# Nanobody replacements against D-alanine--poly(phosphoribitol) ligase subunit 2

The surface covered by the nanobody was a mostly helical face of the bacterial protein D-alanine--poly(phosphoribitol) ligase subunit 2. It combined exposed methionine, leucine and phenylalanine side chains with a glutamine, several acidic residues and an arginine. All structures and binding outcomes here were predicted, with no affinity measurements to support them.

Target sequence: MTQLDRTYSQISEFVSRAFPLAKQREIGPDDSLFDNGIIDSMGTLEVIQFLEDEFGIEVSDEEMVDDHFESINRIARLVNSKLPDGLRDGQ

Starting nanobody: QVQLQESGGGLVQAGGSLRLSCAASGSVSSIVVMGWYRQAPGKLRELVAAITRRGITVYADSVKGRFTISRDNAKNTVYLQMNSLKAEDTAVYYCNAIDLRDGDRGSYWGQGTQVTVSS

Residues are numbered sequentially along each chain, not by an antibody scheme. Each design made one replacement in the best design so far and was compared with it.

## 1. I to V at position 56

Replacing I with V at position 56 was predicted to leave binding about the same. In CDR2, I56 lay against the target's L45 and M64, and the shorter valine reached both. The extra carbon of isoleucine apparently added little. The starting design was kept.

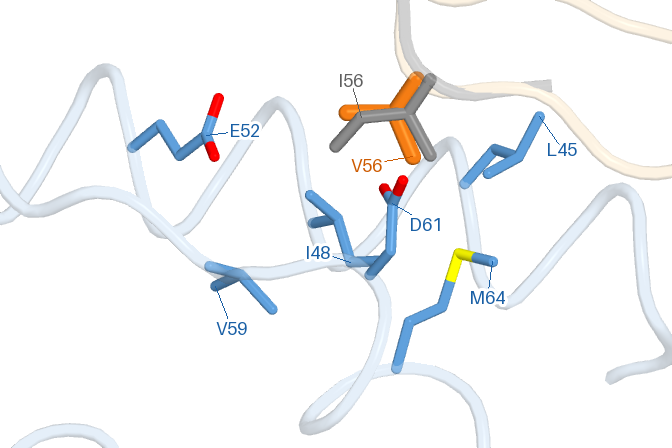
I to V at position 56 near target L45 and M64, with the old side chain in gray, the new one in orange and target residues in blue. Here and below, any dashes link polar atoms that lie close in one sampled model; the text follows the consensus of the predictions, so the two can differ.

## 2. V to K at position 33

V to K at position 33 was expected to reduce affinity sharply. V33, in CDR1, had nestled against target M42, L45 and E46, but the lysine variant could not be placed with confidence. Even with the acidic E46 nearby, a long, charged side chain probably did not suit this close, largely nonpolar site. Valine stayed.

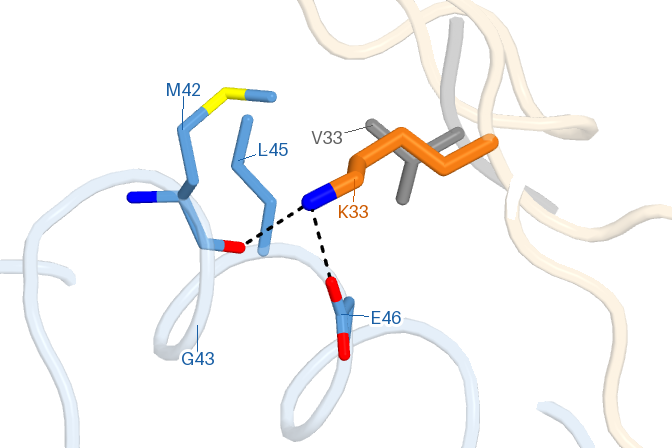
V to K at position 33, with target M42, G43, L45 and E46.

## 3. R to S at position 53

The calculation was essentially indifferent to R to S at position 53. The CDR2 arginine only grazed the target's Q49 and D53, and serine kept a faint contact with Q49. In this model, shortening the side chain gave up little. The replacement was not adopted.

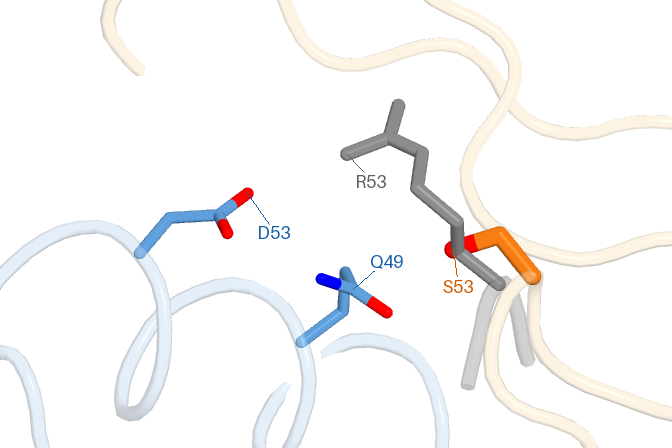
R to S at position 53, beside target Q49 and D53.

## 4. R to K at position 105

R to K at position 105 was predicted to improve binding. R105, in CDR3, had rested against target A18 and E46, forming a salt bridge with the latter. Lysine preserved these interactions and added a hydrogen bond to the backbone of A18. Elsewhere, binder T52 gained contact with target Q49, and binder L100 with Q49 and F50.

The compact amino group of lysine may have fitted between the backbone and the carboxylate better than arginine's broad guanidinium. This became the best design so far.

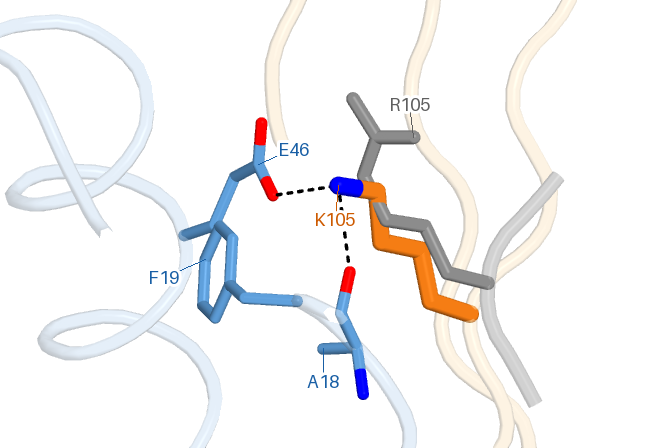
R to K at position 105, with target A18, F19 and E46.

## 5. I to K at position 98

The calculation strongly disfavored I to K at position 98. Both side chains at this CDR3 site lay against target M42 and E46, but lysine made no salt bridge. Binder T52 and L100 lost contact with target Q49, and binder G103 lost its backbone hydrogen bond to target R17. Putting an unpaired charge beside methionine was a likely cost. Isoleucine was retained.

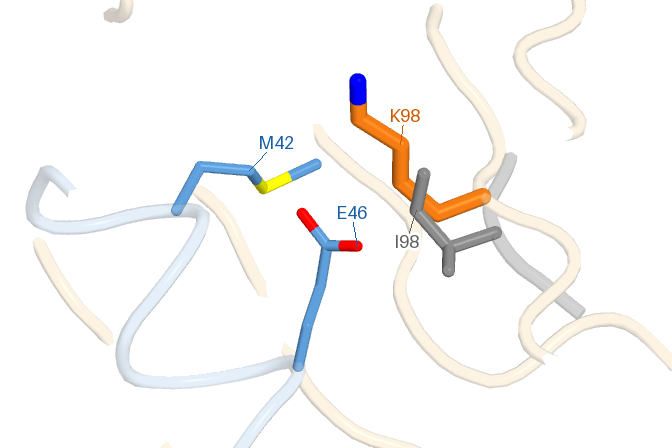
I to K at position 98, next to target M42 and E46.

## 6. G to I at position 103

With G to I at position 103, the nanobody was predicted to bind worse. The backbone of G103 had hydrogen-bonded to target R17, whereas isoleucine only brushed that residue. Binder L100 gained target E46 but lost Q49 and F50, and binder T52 also lost Q49. Glycine permits backbone angles that a branched residue resists, so the replacement may have reshaped CDR3. It was dropped.

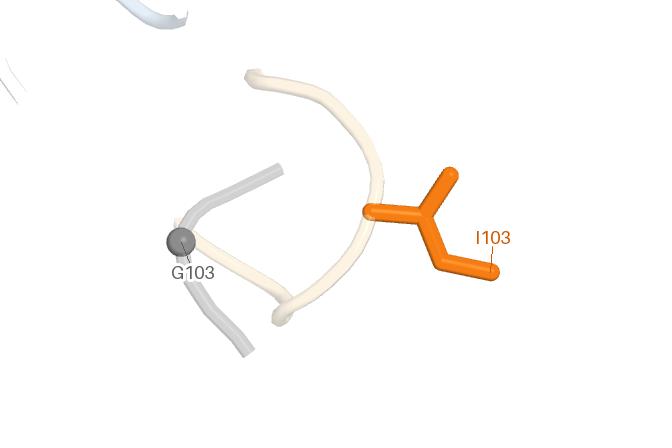
G to I at position 103, with the old binder laid onto the new pose and no target residue close enough to draw.

## 7. T to W at position 57

T to W at position 57 made no appreciable difference to predicted binding. Threonine and tryptophan alike had only marginal contact with target M64, so the large ring found no new surface from this CDR2 site. The backbone hydrogen bond from binder G103 to target R17 disappeared without an evident penalty. Threonine was kept.

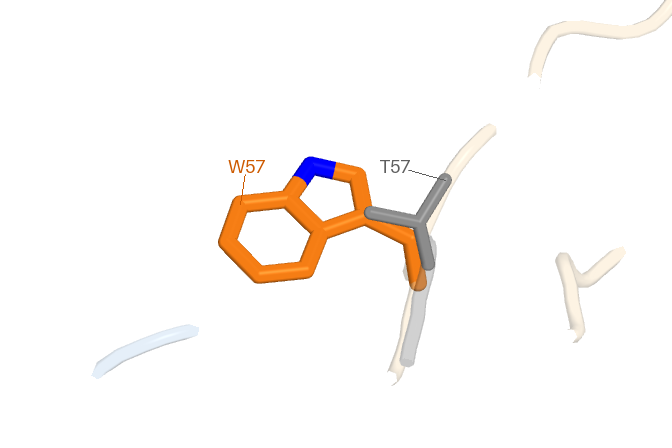
T to W at position 57, with no target residue near enough to be shown.

## 8. N to F at position 96

N to F at position 96 was expected to hurt binding. At the base of CDR3, N96 had scarcely reached target M42. Phenylalanine made fuller contact with it, but binder A50 lost its own contact with that methionine. The ring may have disturbed an existing fit around M42, and it was not carried forward.

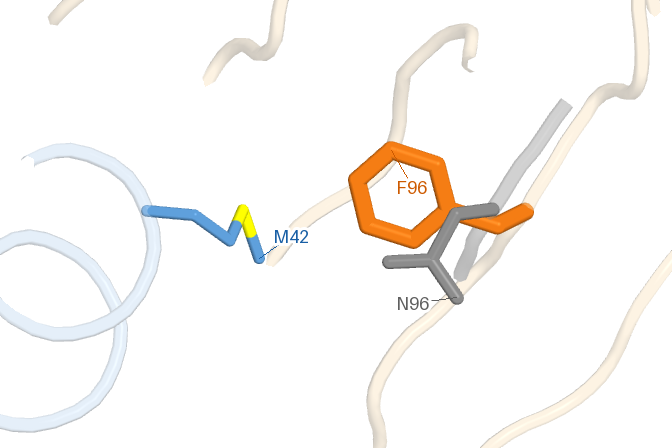
N to F at position 96, alongside target M42.

## 9. R to K at position 54

Binding was predicted to be impaired by R to K at position 54. In the best design so far, this CDR2 arginine formed salt bridges with target E52 and E58, lay along E58 and hydrogen-bonded to the backbone of V59. Lysine kept only the bridge to E52. Binder R53 gained contact and a backbone hydrogen bond with target Q49, while binder T52 and L100 lost Q49 and binder I98 lost target M42.

Charge alone seemed insufficient here, probably because a guanidinium group can engage several acceptors spread over a wider area. Arginine stayed.

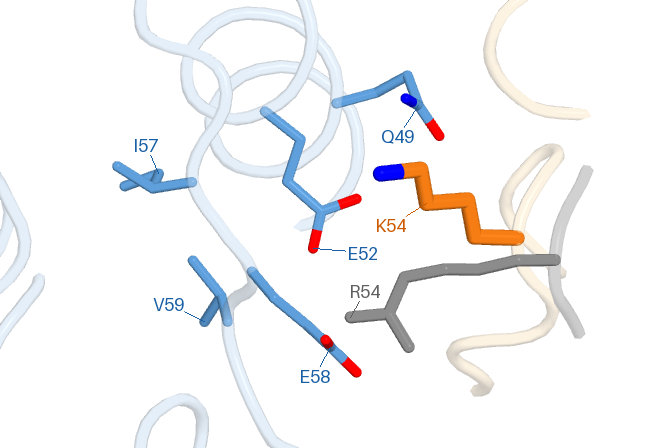
R to K at position 54, with target Q49, E52, E58 and V59.

## 10. T to F at position 52

T to F at position 52 was expected to hurt binding severely. T52, in CDR2, had sat against target L45 and Q49, and the phenylalanine variant yielded no reliable model of the complex. There was probably too little room for a ring between the loop and the target helix. The replacement was discarded.

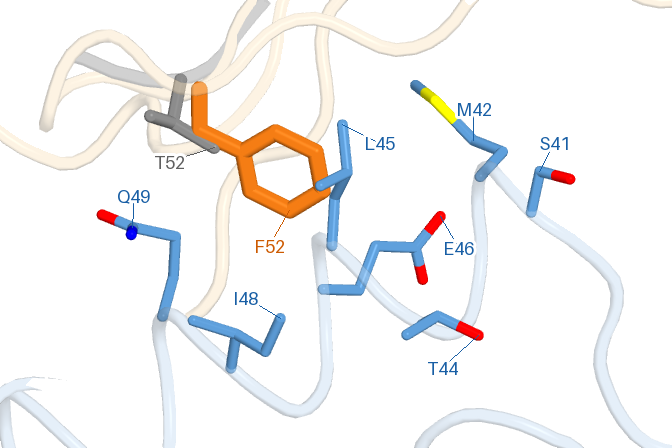
T to F at position 52, with the variant laid onto the earlier design's pose near target L45, I48 and Q49.

## 11. D to P at position 102

D to P at position 102 was disfavored by the calculation. The aspartate had only skimmed target R17, and proline made no consistent contact with the target. Binder T52 lost target Q49, and binder L100 lost Q49 and F50. Proline may have constrained CDR3 unfavorably, although removing a negative charge near R17 could also have mattered. Aspartate remained.

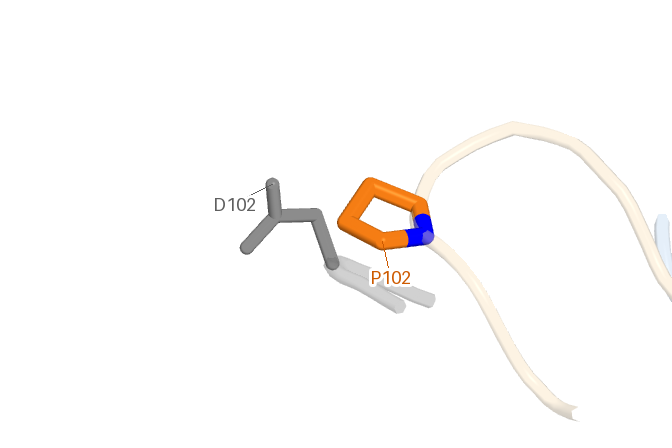
D to P at position 102, with no target residue within drawing range.

## 12. I to A at position 51

Predicted affinity was largely unchanged by I to A at position 51. Either residue at this CDR2 site made only glancing contact with target L45. Binder T52 and L100 lost target Q49, and binder G103 lost its hydrogen bond to target R17. Those losses had also accompanied disfavored designs, so they could not by themselves explain an outcome. Isoleucine was left in place.

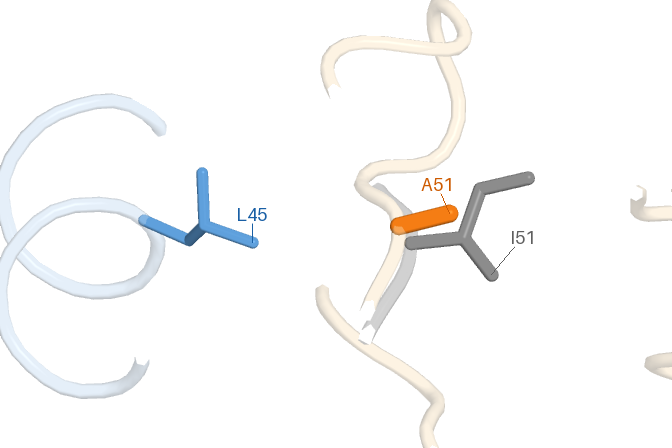
I to A at position 51, near target L45.

## 13. V to Y at position 58

V to Y at position 58 was expected to enhance affinity. V58, in CDR2, had touched target S41, L45 and M64, and tyrosine kept S41 and L45 while giving up M64. Binder R53 gained contact with target Q49, and the backbones of binder R53 and R54 both hydrogen-bonded to it. Binder I98 lost target M42, and binder L100 lost Q49.

The broad ring may have covered S41 and L45 more effectively and settled CDR2 against the helix. The design, carrying K105 and Y58, became the best so far.

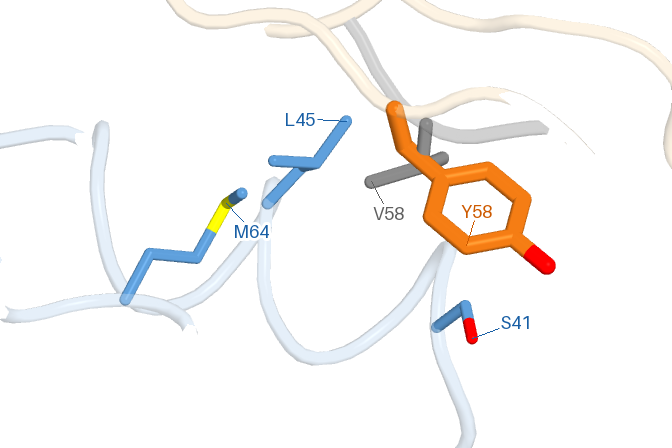
V to Y at position 58, with target S41, L45 and M64.

## 14. T to S at position 52

The nanobody was predicted to bind worse with T to S at position 52. Threonine had fitted against target L45 and Q49, which serine hardly reached. Binder I56 gained L45, but binder Y58 lost it, binder A50 lost target M42, and binder R53 lost its backbone hydrogen bond to Q49. Taken with the phenylalanine result, this suggested a space sized for threonine, including its methyl group. T52 was retained.

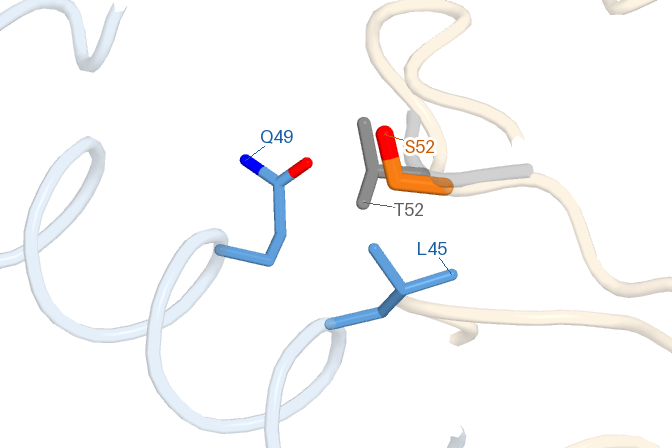
T to S at position 52, facing target L45 and Q49.

## 15. Y to H at position 58

Y to H at position 58 was predicted to impair binding. Histidine still lay against target S41 and L45, although the binder's framework residue L47 lost contact with S41. Like valine, histidine is smaller than tyrosine, and its more polar ring may have made a poorer cover for the target's leucine. Tyrosine stayed.

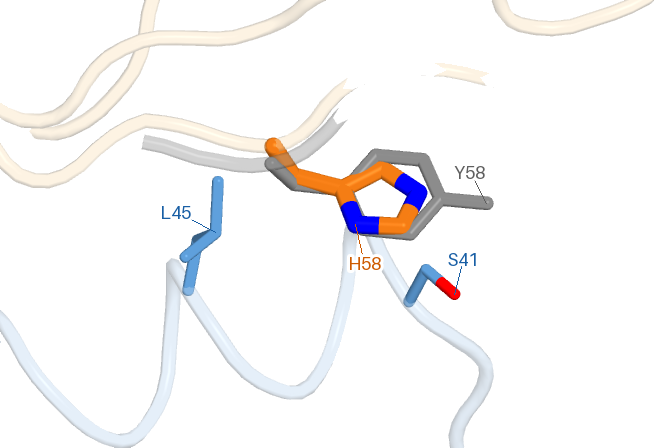
Y to H at position 58, against target S41 and L45.

## 16. G to T at position 35

A large drop in affinity was expected from G to T at position 35. G35, at the end of CDR1, had been just within reach of target M42, and the threonine variant had no dependable bound arrangement. The added side chain may have filled space needed by the methionine or crowded neighboring binder residues. Glycine was kept.

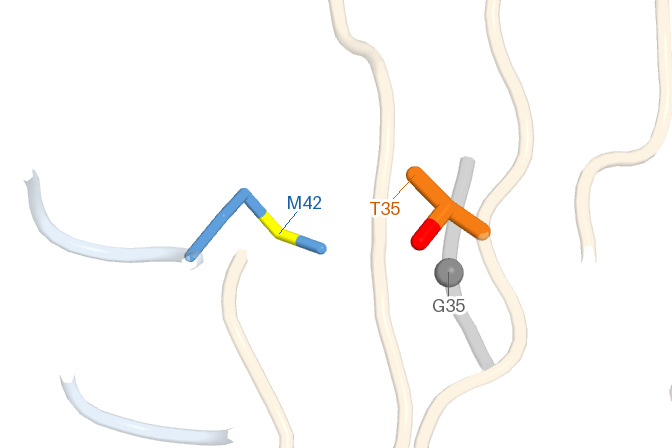
G to T at position 35, near target M42.

## 17. N to D at position 96

The calculation disfavored N to D at position 96. Both residues lay at the fringe of target M42, and the contacts did not explain the difference. A carboxylate may have been costly in this sheltered spot. With phenylalanine also disfavored, the site appeared to prefer a modest, neutral side chain, and asparagine remained.

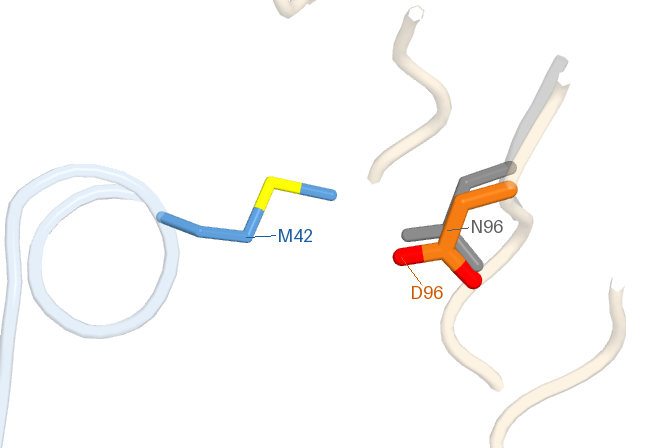
N to D at position 96, beside target M42.

## 18. V to S at position 32

V to S at position 32 was expected to help binding. Valine and serine both met target Q49 from CDR1. Binder I98 regained target M42, while binder R54 lost its backbone hydrogen bond to Q49. A small hydroxyl-bearing residue may have suited the polar glutamine better, but it made no new hydrogen bond to the target, so the reason remained uncertain. The replacement was carried forward.

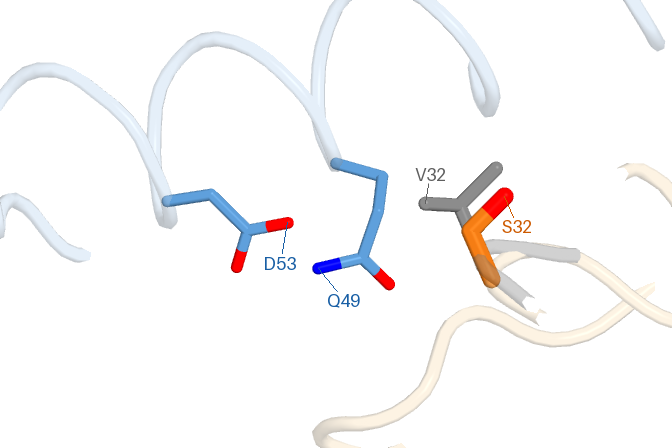
V to S at position 32, with target Q49 and D53.

## The resulting nanobody

The best design overall combined R to K at position 105, V to Y at position 58 and V to S at position 32. It was predicted to bind far better than the starting nanobody, and its interface was modelled with confidence.

Final sequence: QVQLQESGGGLVQAGGSLRLSCAASGSVSSISVMGWYRQAPGKLRELVAAITRRGITYYADSVKGRFTISRDNAKNTVYLQMNSLKAEDTAVYYCNAIDLRDGDKGSYWGQGTQVTVSS

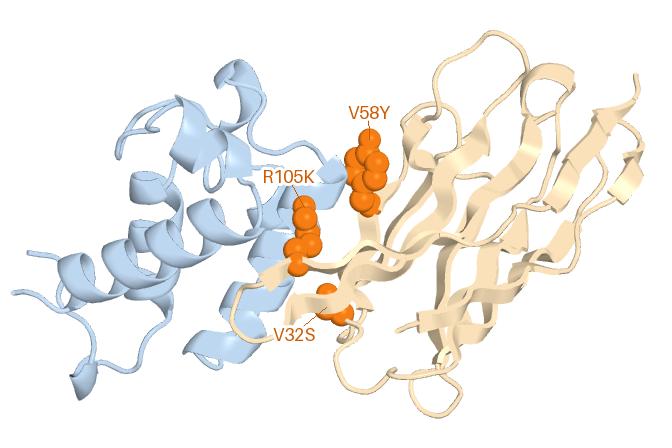
The whole final complex, with the target in pale blue, the binder in pale orange and the side chains that differ from the start as orange spheres.

## What this target wants from a binder

The predictions favored a close, uncharged fit around the target's M42 and L45. Binder V33, L47, A50 and I98 surrounded M42, while V33, T52 and Y58 covered L45. Threonine was preferred at position 52 over both a smaller and a larger residue, and tyrosine at position 58 over valine and histidine. Near M42, the binder did best in the calculation with G35 and N96 left alone. Binder L100 added contact with target F14 and Q49, and the small, polar S32 was favored beside Q49.

Around this core, the preferred charged residue depended on the site. The calculation favored arginine at position 54, reaching target E52, E58 and the V59 backbone, but lysine at position 105, linking target E46 and the A18 backbone. Binder D104 paired with target R17, and binder R53 with target D53 in the final model, although neither pair was tested on its own. The replacements tried at positions 51, 53, 56 and 57 had little predicted effect.

The predictions argued most strongly against lysine at position 33 or 98 and against added bulk at position 35 or 52. They also disfavored phenylalanine or aspartate at position 96, and CDR3 replacements likely to restrict the backbone, namely proline at 102 and isoleucine at 103.